# A helical minibinder at the surface of a CdiI immunity protein

The target is a CdiI immunity protein domain-containing protein from Micrococcales, and the sequence used here may be a single domain of it. The binding site combines an arginine-rich N-terminal segment, a helical patch of tyrosines and alanines, an acidic stretch, and part of a further helix.

Target sequence: MGERHGKSRPRREDPISYFGAAYFHQDYDLEASEPLGVVRNFAGSVNEETISSLRREIVRLLADAQDEDALAHRWINEADSYYDPRDDGISLRDWFESVVRVLDGRE

The starting minibinder has 89 residues and five helices: SEEEEEEEELEEIQELLKSLSREEKKELLQKAMESIPKNAIELAKDTVMESDSPLEAYRDVKEKVKGLPEEEQENALIFAALHWERVSQ

Predicted starting complex, target first:
């Protein structure tokens, strides 16, 4: 079993990878003026089950991840996100926590 | 045939996209998104993400947006082709 070559689109059954690939694609900044704006657009567009699934997987990721490198690998390398919070001086942990706050309706 | 017609329609869109710079594609994407209902944008994104080819995505989006005015159907299909490029690189 080798590493995957080229890009493949994640299915909805992997909520974090779907979220990163579909919403944080190479032109994600057309959809909002800031990264959390993209998250707000997502939360306003999808049903509660989709929101709950993403939230649940992020909370699990935050509980399970050993360090920032593991979080970055998940968000950048596995989810194929074009947004790296570290370029803004934001840790991956802080980024995911902010996403959860938006999904909870608190931002 | 119906499938051949859809293939030709997609090829015309792809040829248009090949003629555009990255910035021109961004403008086209933005205009397409502004021209269609928000739920159609979401529907197109979901459909593209579940498709195995740009033709499958095109056909499936076309079927799902048939209820919209013709201009909005056209813009949804342009959006789908652009979105495919974004998520399939």
């Amino acid at each position: 079993m080798g590493e995957r070559h080229g890009k493949s689109r994640p299915r909805r059954e992997d909520p974090i990878s779907y979220f990163g690939a579909a919403y944080f694609h190479q032109d994600y900044d057309l959809e909002a003026s800031e990264p959390l704006g993209v998250v707000r657009n997502f939360a306003g567009s999808v049903n509660e089950e989709t929101i709950s699934s993403l939230r649940r997987e992020i909370v699990r990721l935050l509980a399970d991840a050993q360090d920032e490198d593991a979080l970055a690998h998940r968000w950048i390398n596995e989810a194929d996100s074009y947004y790296d919070p570290r370029d803004d001086g934001i840790s991956l942990r802080d980024w995911f926590e902010s996403v959860v706050r938006v999904l909870d309706g608190r931002e | 045939s119906e499938e051949e017609e859809e293939e030709e329609e997609l090829e015309e869109i792809q040829e248009l996209l090949k003629s555009l710079s990255r910035e021109e594609k961004k403008e086209l994407l933005q205009k397409a998104m502004e021209s269609i209902p928000k739920n159609a944008i979401e529907l197109a994104k979901d459909t593209v993400m579940e498709s195995d080819s740009p033709l499958e995505a095109y056909r499936d989006v076309k079927e799902k947006v048939k209820g919209l005015p013709e201009e909005e159907q056209e813009n949804a299909l342009i959006f789908a082709a652009l979105h495919w490029e974004r998520v399939s690189q």

Every structure and binding outcome here comes from computation, with nothing measured in the laboratory. Each variant carries one mutation in the binder and is compared with the reference, the best design up to that point.

## The binder's helix 5 and the loop after helix 3

What happens when p.Trp84Thr shrinks a large aromatic residue in helix 5? Predicted affinity is essentially unchanged. The tryptophan rests against target Arg9, whereas threonine makes no lasting contact. The pose shifts, and binder Val87 also leaves Arg9, while binder Arg22 gains target Asp29 and Leu30. Such gains may offset the losses. The starting design remains the reference.

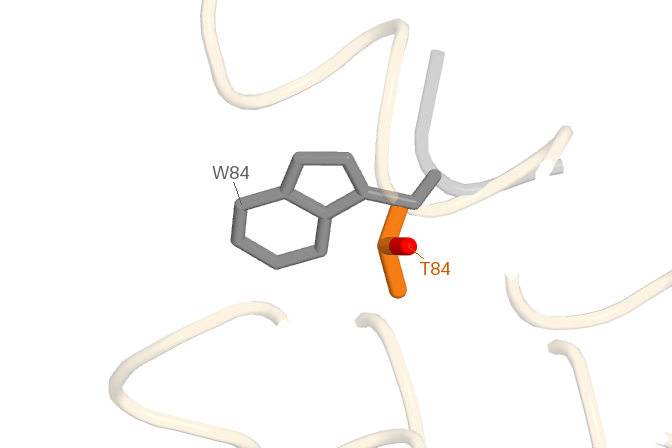
In p.Trp84Thr, with the old binder laid onto the new pose, the old side chain is gray and the new one orange; target residues, blue in these close-ups, are too distant to appear here. Dashes in these pictures mark polar contacts in a single prediction; the description keeps to bonds found in a majority of the models.

Does p.Ser51Asp, which puts a negative charge in the loop after helix 3, make a difference? The predicted effect is neutral, and the mutation is set aside. Serine and aspartate both form a backbone hydrogen bond with target Arg9, which may explain why the side chain matters little. Nearby, binder Asp46 loses its links to target Arg12 and Tyr18 without a net cost.

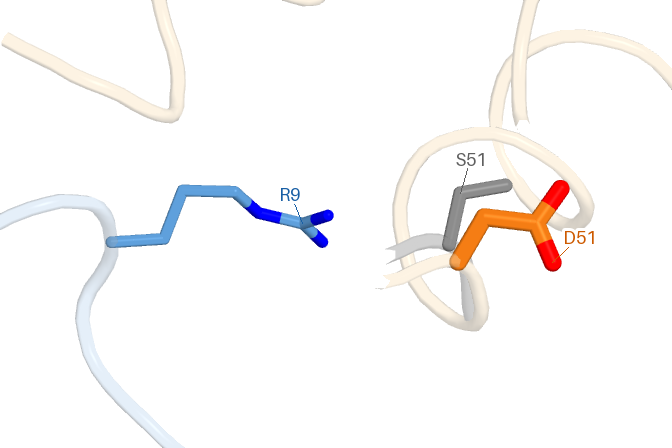
The p.Ser51Asp mutation beside target Arg9, with the old binder laid onto the new pose.

## Helix 3 against the tyrosine patch

How does helix 3 respond to p.Met49Asp? The variant is a poorer predicted binder and is dropped. Methionine lies against target Arg9, Pro10, Tyr18 and Ala22; with aspartate, the model finds no reliable placement for the binder. A short, charged side chain probably cannot cover this largely nonpolar surface, and shielding a carboxylate from water is costly.

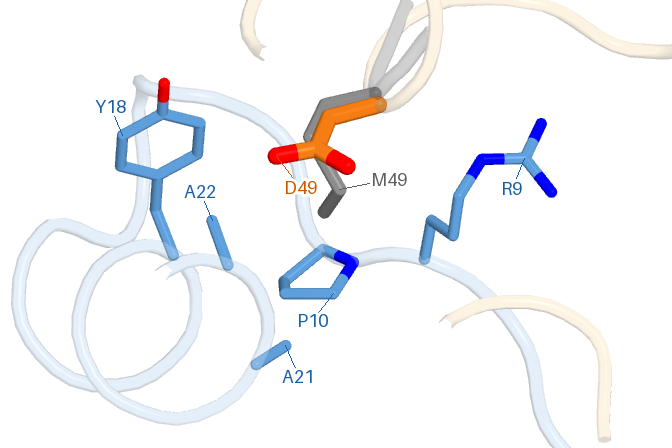
The p.Met49Asp variant laid onto the earlier pose, with target Arg9, Pro10, Tyr18, Ala21 and Ala22.

And p.Met49Tyr, at the same position? Predicted affinity increases greatly, and this variant becomes the reference. Tyrosine keeps methionine's contact with target Tyr18 and takes up Ala21 in place of the others. The pose shifts: binder Glu42 gains a salt bridge to target Arg11 and a hydrogen bond to Tyr18, and binder Lys45 bonds to the backbone of target Ala22. Some contacts of binder Met33 and Asp46 disappear. The broad ring seems to suit the patch and to seat the rest of helix 3 more favorably.

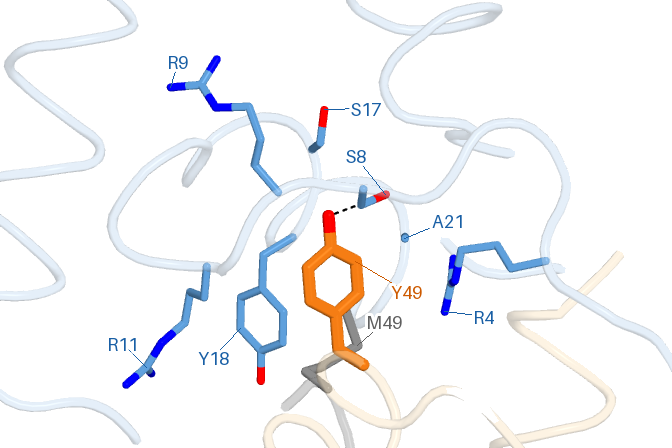
The p.Met49Tyr mutation among target residues including Arg11, Ser17, Tyr18 and Ala21.

What does p.Glu42Asn do, about two turns back along the helix? This variant is predicted to bind far more weakly. In the reference, glutamate pairs with target Arg11, hydrogen-bonds to Tyr18 and Tyr23, and sits against Ser45 and Val46. With asparagine, no dependable pose emerges, and the mutation is discarded. Asparagine is both shorter and neutral, so either difference could be responsible.

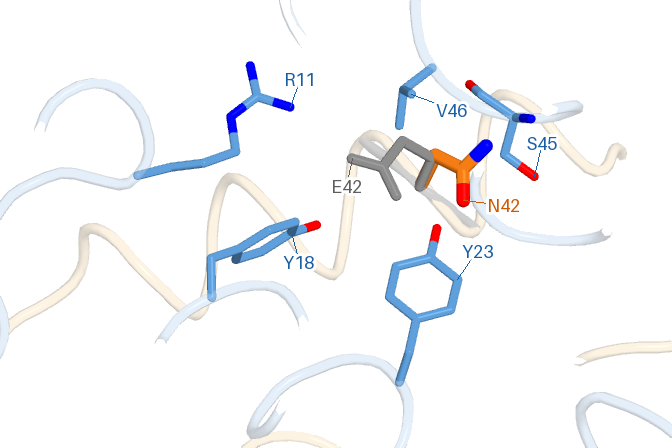
The p.Glu42Asn variant laid onto the earlier pose, with target Arg11, Tyr18, Tyr23, Ser45 and Val46.

Then what about p.Glu42Gln, which keeps the length and removes the charge? Again the predicted effect is strongly negative, and the binder's placement is uncertain. Length alone is therefore not enough. The likely requirement is the carboxylate, which can attract target Arg11 while accepting hydrogen bonds from the tyrosine hydroxyls. Glu42 stays.

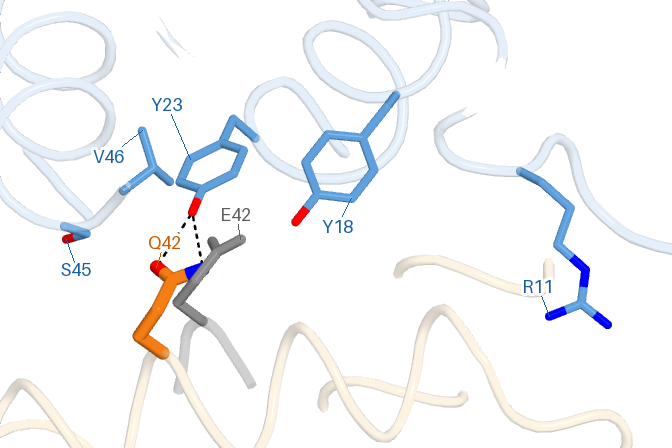
The p.Glu42Gln mutation with target Arg11, Tyr18, Tyr23, Ser45 and Val46.

## Helices 2 and 3 along the acidic stretch

What follows from reversing a charge in helix 2 with p.Arg22Glu? Predicted affinity holds about level. Arginine makes a hydrogen bond to target Gln26 and a salt bridge to Asp27, while glutamate has no persistent partner. In this pose those links appear to add little, perhaps because water competes for them. The reference keeps Arg22.

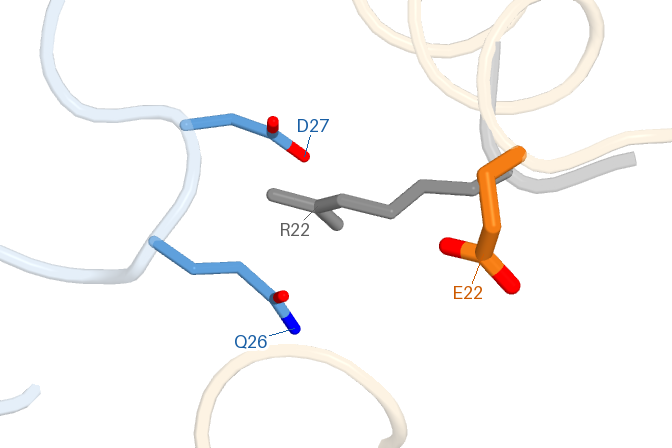
The p.Arg22Glu mutation near target Gln26 and Asp27.

How does p.Leu29Ala, further along helix 2, compare? The variant is predicted to bind more weakly, so leucine is retained. Binder Leu29 nestles against target Leu30, which alanine only grazes, and binder Arg86 also loses its packing on target Gln26. Leu30 is a hydrophobic foothold among acidic residues, and a methyl group is probably too small to use it.

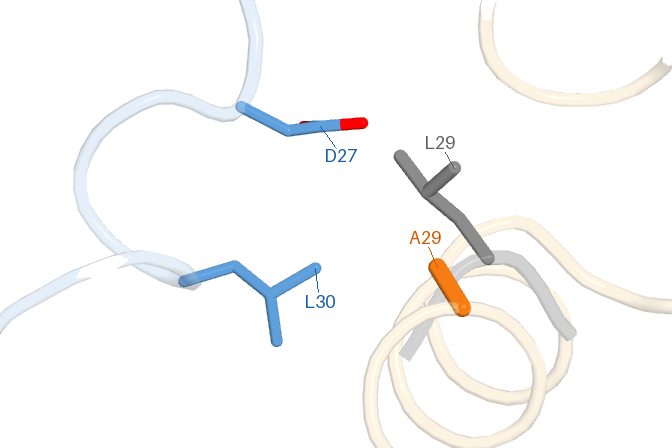
The p.Leu29Ala mutation with target Asp27 and Leu30.

What is the effect of p.Lys45Asn in helix 3? Predicted affinity decreases sharply, and the mutation is not kept. Lysine lies along target Ala22 and Tyr23, donates a hydrogen bond to the Ala22 backbone, and forms a salt bridge with Glu31. The asparagine variant has no trustworthy pose. It presumably lacks the reach and charge that let lysine connect the tyrosine patch to the acidic stretch.

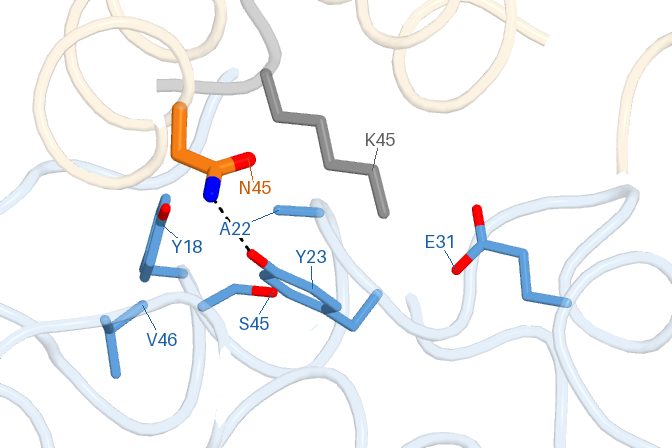
The p.Lys45Asn mutation among target residues including Ala22, Tyr23 and Glu31.

## The rim near the target's N-terminus

Does p.Gln14Tyr, over in helix 1, change anything? It gives a better predicted binder and becomes the reference. Glutamine has no regular contact with the target, but tyrosine packs against target Met1. Elsewhere, binder Met33 gains target Leu30 and binder Arg86 loses its packing on Gln26. A ring against methionine plausibly extends the nonpolar interface, although chain ends are often mobile and this contact deserves caution.

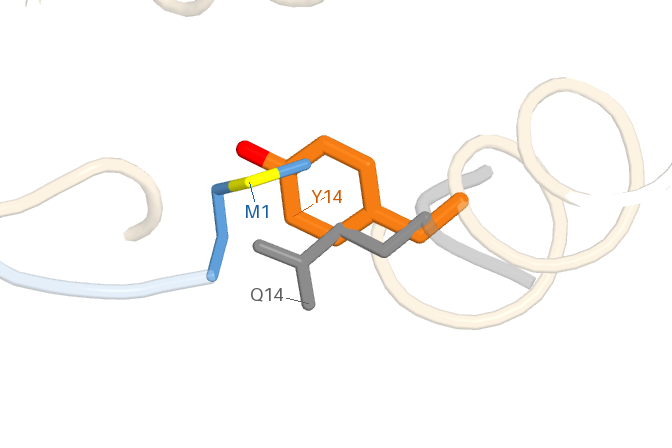
The p.Gln14Tyr mutation beside target Met1.

What comes of removing a hydroxyl near the end of helix 5 with p.Ser88Ala? The predicted effect is negative, and serine stays. In this reference, serine holds no stable contact with the target, and alanine merely brushes target Arg4 and His5. Binder Met33 loses its packing on target Leu30, as does binder Glu42 on Tyr18, while binder Arg86 regains Gln26. The cost may be indirect, since the local contacts do not explain it.

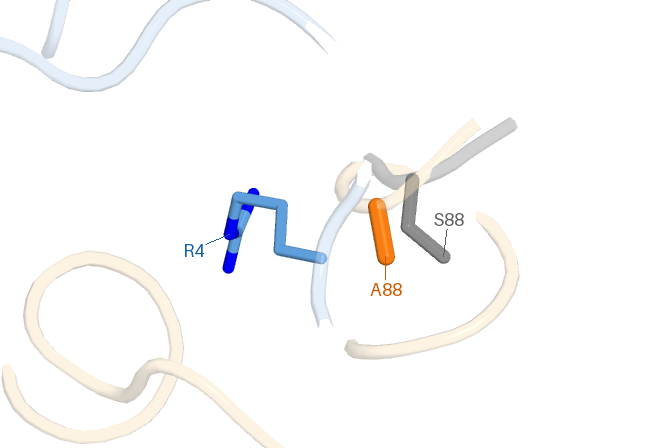
The p.Ser88Ala mutation near target Arg4.

And if p.Pro54Ala replaces the proline in helix 4? The variant is predicted to bind about as tightly as the reference and is not adopted. Both residues touch target Met1. Alanine, which unlike proline has a backbone NH, adds a main-chain hydrogen bond with target Gly2, and binder Trp84 also meets Gly2. Extra contacts with a probably flexible tail need not raise predicted affinity.

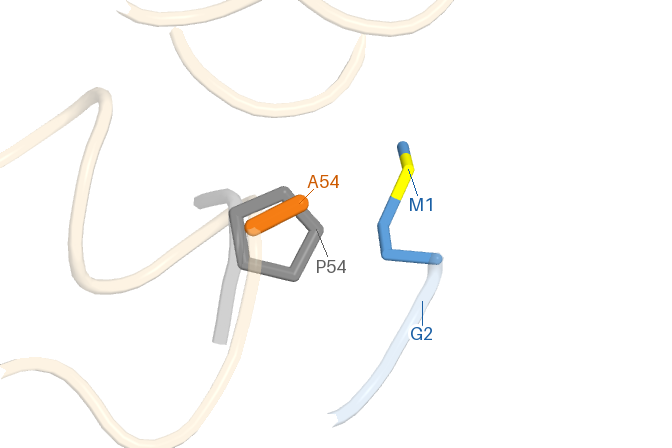
The p.Pro54Ala mutation with target Met1 and Gly2.

## Helices 5 and 2 around target Gln26

What does p.Glu85Phe bring to helix 5? The variant is a much poorer predicted binder and is rejected. Glutamate only skims target Gln26, yet with phenylalanine the binder can no longer be placed with confidence. So light a contact cannot account for the result; the bulky ring or the lost charge may disturb how the helix sits.

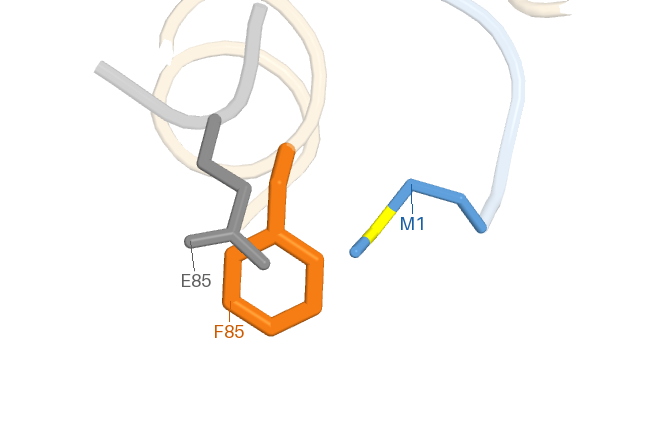
The p.Glu85Phe variant laid onto the earlier pose, with target Met1.

How does the neighboring p.Arg86Met fare? It is predicted to bind more tightly and takes over as the reference. Methionine preserves arginine's packing on target His25 and its backbone hydrogen bond to Gln26, but rests against Asp27 instead of forming a salt bridge. The pose shifts, bringing binder Arg22 to target Asp29 and Leu30 and binder Lys38 to target Gly44, while binder Lys26 loses Asp27 and Asp29. A long, neutral chain may fit this loop better, though the rearrangement could also contribute.

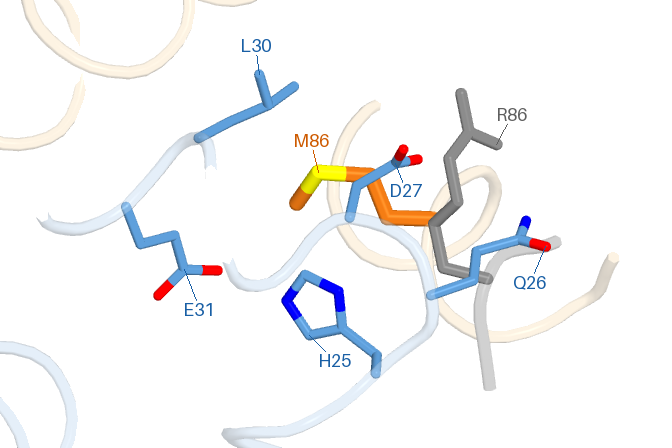
The p.Arg86Met mutation with target His25, Gln26, Asp27, Leu30 and Glu31.

What does p.Arg22Glu do in this new background? This time predicted affinity decreases, and arginine is kept. It now forms salt bridges with target Asp27 and Asp29 and leans on Leu30, whereas glutamate again finds no lasting partner. New contacts from binder Tyr49 to target Arg4 and from binder Trp84 to target Glu3 do not compensate. With Arg86 gone and the pose changed, Arg22 appears to carry more of the interaction with the acidic stretch.

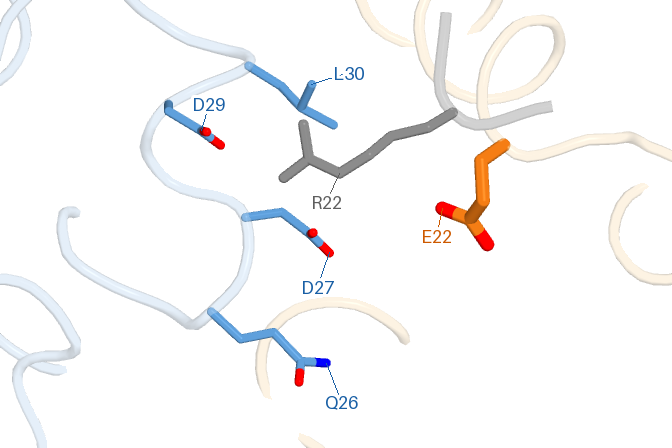
The p.Arg22Glu mutation with target Gln26, Asp27, Asp29 and Leu30.

## Polar positions in helices 3 and 2

What happens when p.Asp46Asn neutralizes an acid in helix 3? The predicted effect is negligible, and the reference stands. Asparagine gives up the salt bridge to target Arg11, keeps the backbone hydrogen bond to Tyr18, and adds packing against that residue. Binder Met33 also meets target Glu31. The charge at position 46 thus seems dispensable, unlike that at position 42.

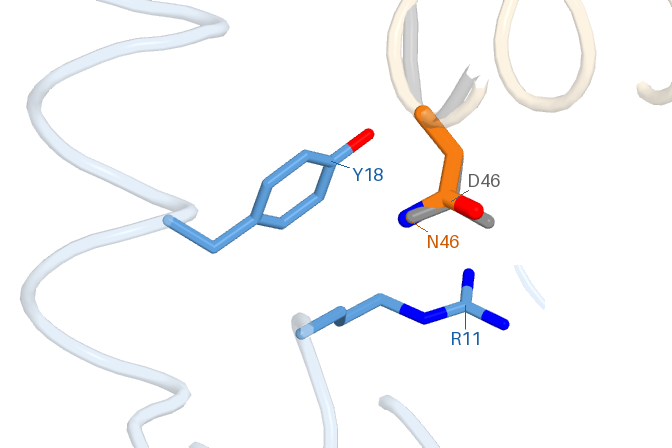
The p.Asp46Asn mutation with target Arg11 and Tyr18.

How does p.Lys45Arg, one basic residue for another, turn out? It is a poorer predicted binder, so lysine remains. Arginine reproduces lysine's contacts with target Ala22, Tyr23 and Glu31, and adds a hydrogen bond to Tyr23. Along the helix, however, binder Lys38 leaves target Gly44, Glu42 leaves target Ser45, and Asp46 loses its backbone bond to target Tyr18. The larger guanidinium group may unsettle its neighbors, suggesting that size matters here as well as charge.

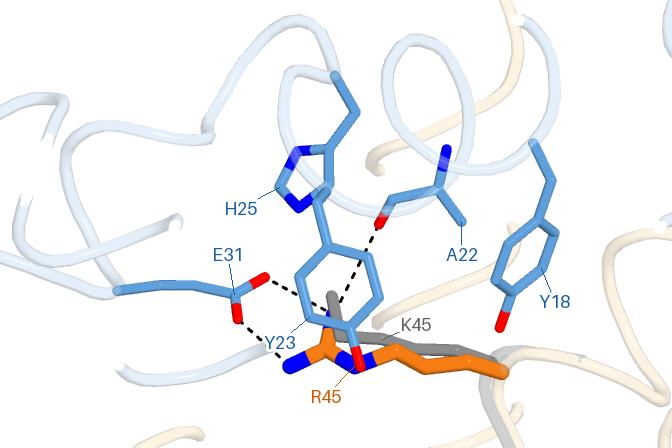
The p.Lys45Arg mutation among target residues including Ala22, Tyr23 and Glu31.

What about an aromatic residue in helix 2, through p.Arg22Phe? The predicted effect is strongly negative, and the mutation is left behind. Phenylalanine keeps the packing on target Leu30 but cannot pair with Asp27 or Asp29, and a new contact between binder Met33 and target Glu31 does not make up for it. As with glutamate in this background, losing the positive charge probably hurts. The contacts do not reveal why the ring costs more.

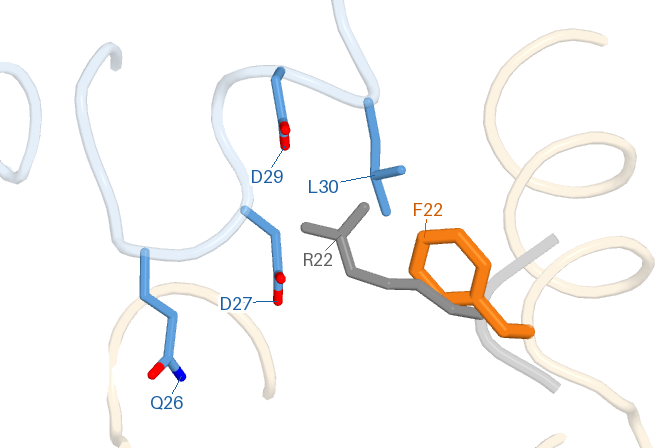
The p.Arg22Phe mutation with target Gln26, Asp27, Asp29 and Leu30.

What does p.Lys38Tyr do toward the start of helix 3? The variant is predicted to bind more weakly and is not carried forward. Lysine and tyrosine both lie against target Gly44 and Ser45, so the contacts offer no explanation. Lysine's flexibility or charge may simply suit this spot better.

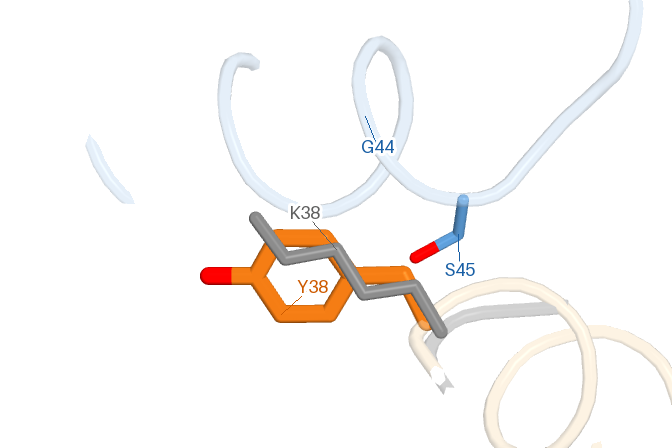
The p.Lys38Tyr mutation with target Gly44 and Ser45.

## What this target wants from a binder

The best design is p.Gln14Tyr/p.Met49Tyr/p.Arg86Met, a far better predicted binder than the start, with a confidently modelled interface.

Its sequence is: SEEEEEEEELEEIYELLKSLSREEKKELLQKAMESIPKNAIELAKDTVYESDSPLEAYRDVKEKVKGLPEEEQENALIFAALHWEMVSQ

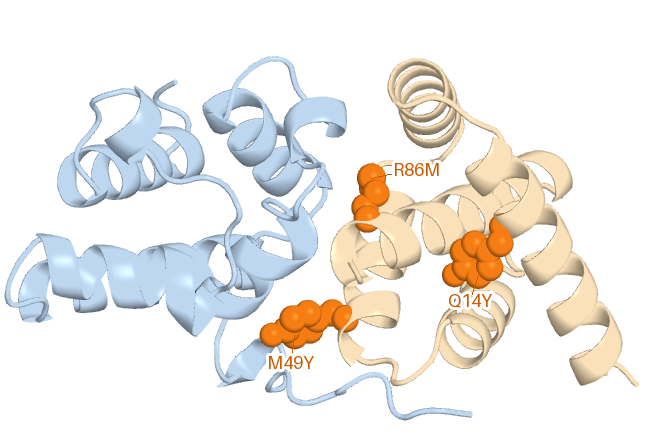
The final complex, with the target in pale blue, the binder in pale orange, and side chains that differ from the start as orange spheres.

The predictions favor an interface centered on the binder's helix 3. Position 49 does best with an aromatic ring against target Tyr18 and Ala21. Position 42 calls for glutamate, hydrogen-bonded to target Tyr18 and Tyr23, and position 45 for lysine, spanning target Ala22, Tyr23 and Glu31.

Along the acidic stretch, they favor leucine at binder position 29 against target Leu30, and a long, neutral methionine at 86 beside target His25 and Asp27. With that methionine present, position 22 needs arginine facing target Asp27 and Asp29. Tyrosine at 14 also increases predicted affinity, although its contact with target Met1 is not among the firm contacts of the final model.

The predictions argue against aspartate at binder position 49, amides at 42, asparagine or arginine at 45, alanine at 29 or 88, and the aromatic rings tried at 22, 38 and 85. Positions 46, 51, 54 and 84 tolerate the mutations tried, but such tolerance holds only for the background tested, as position 22 shows.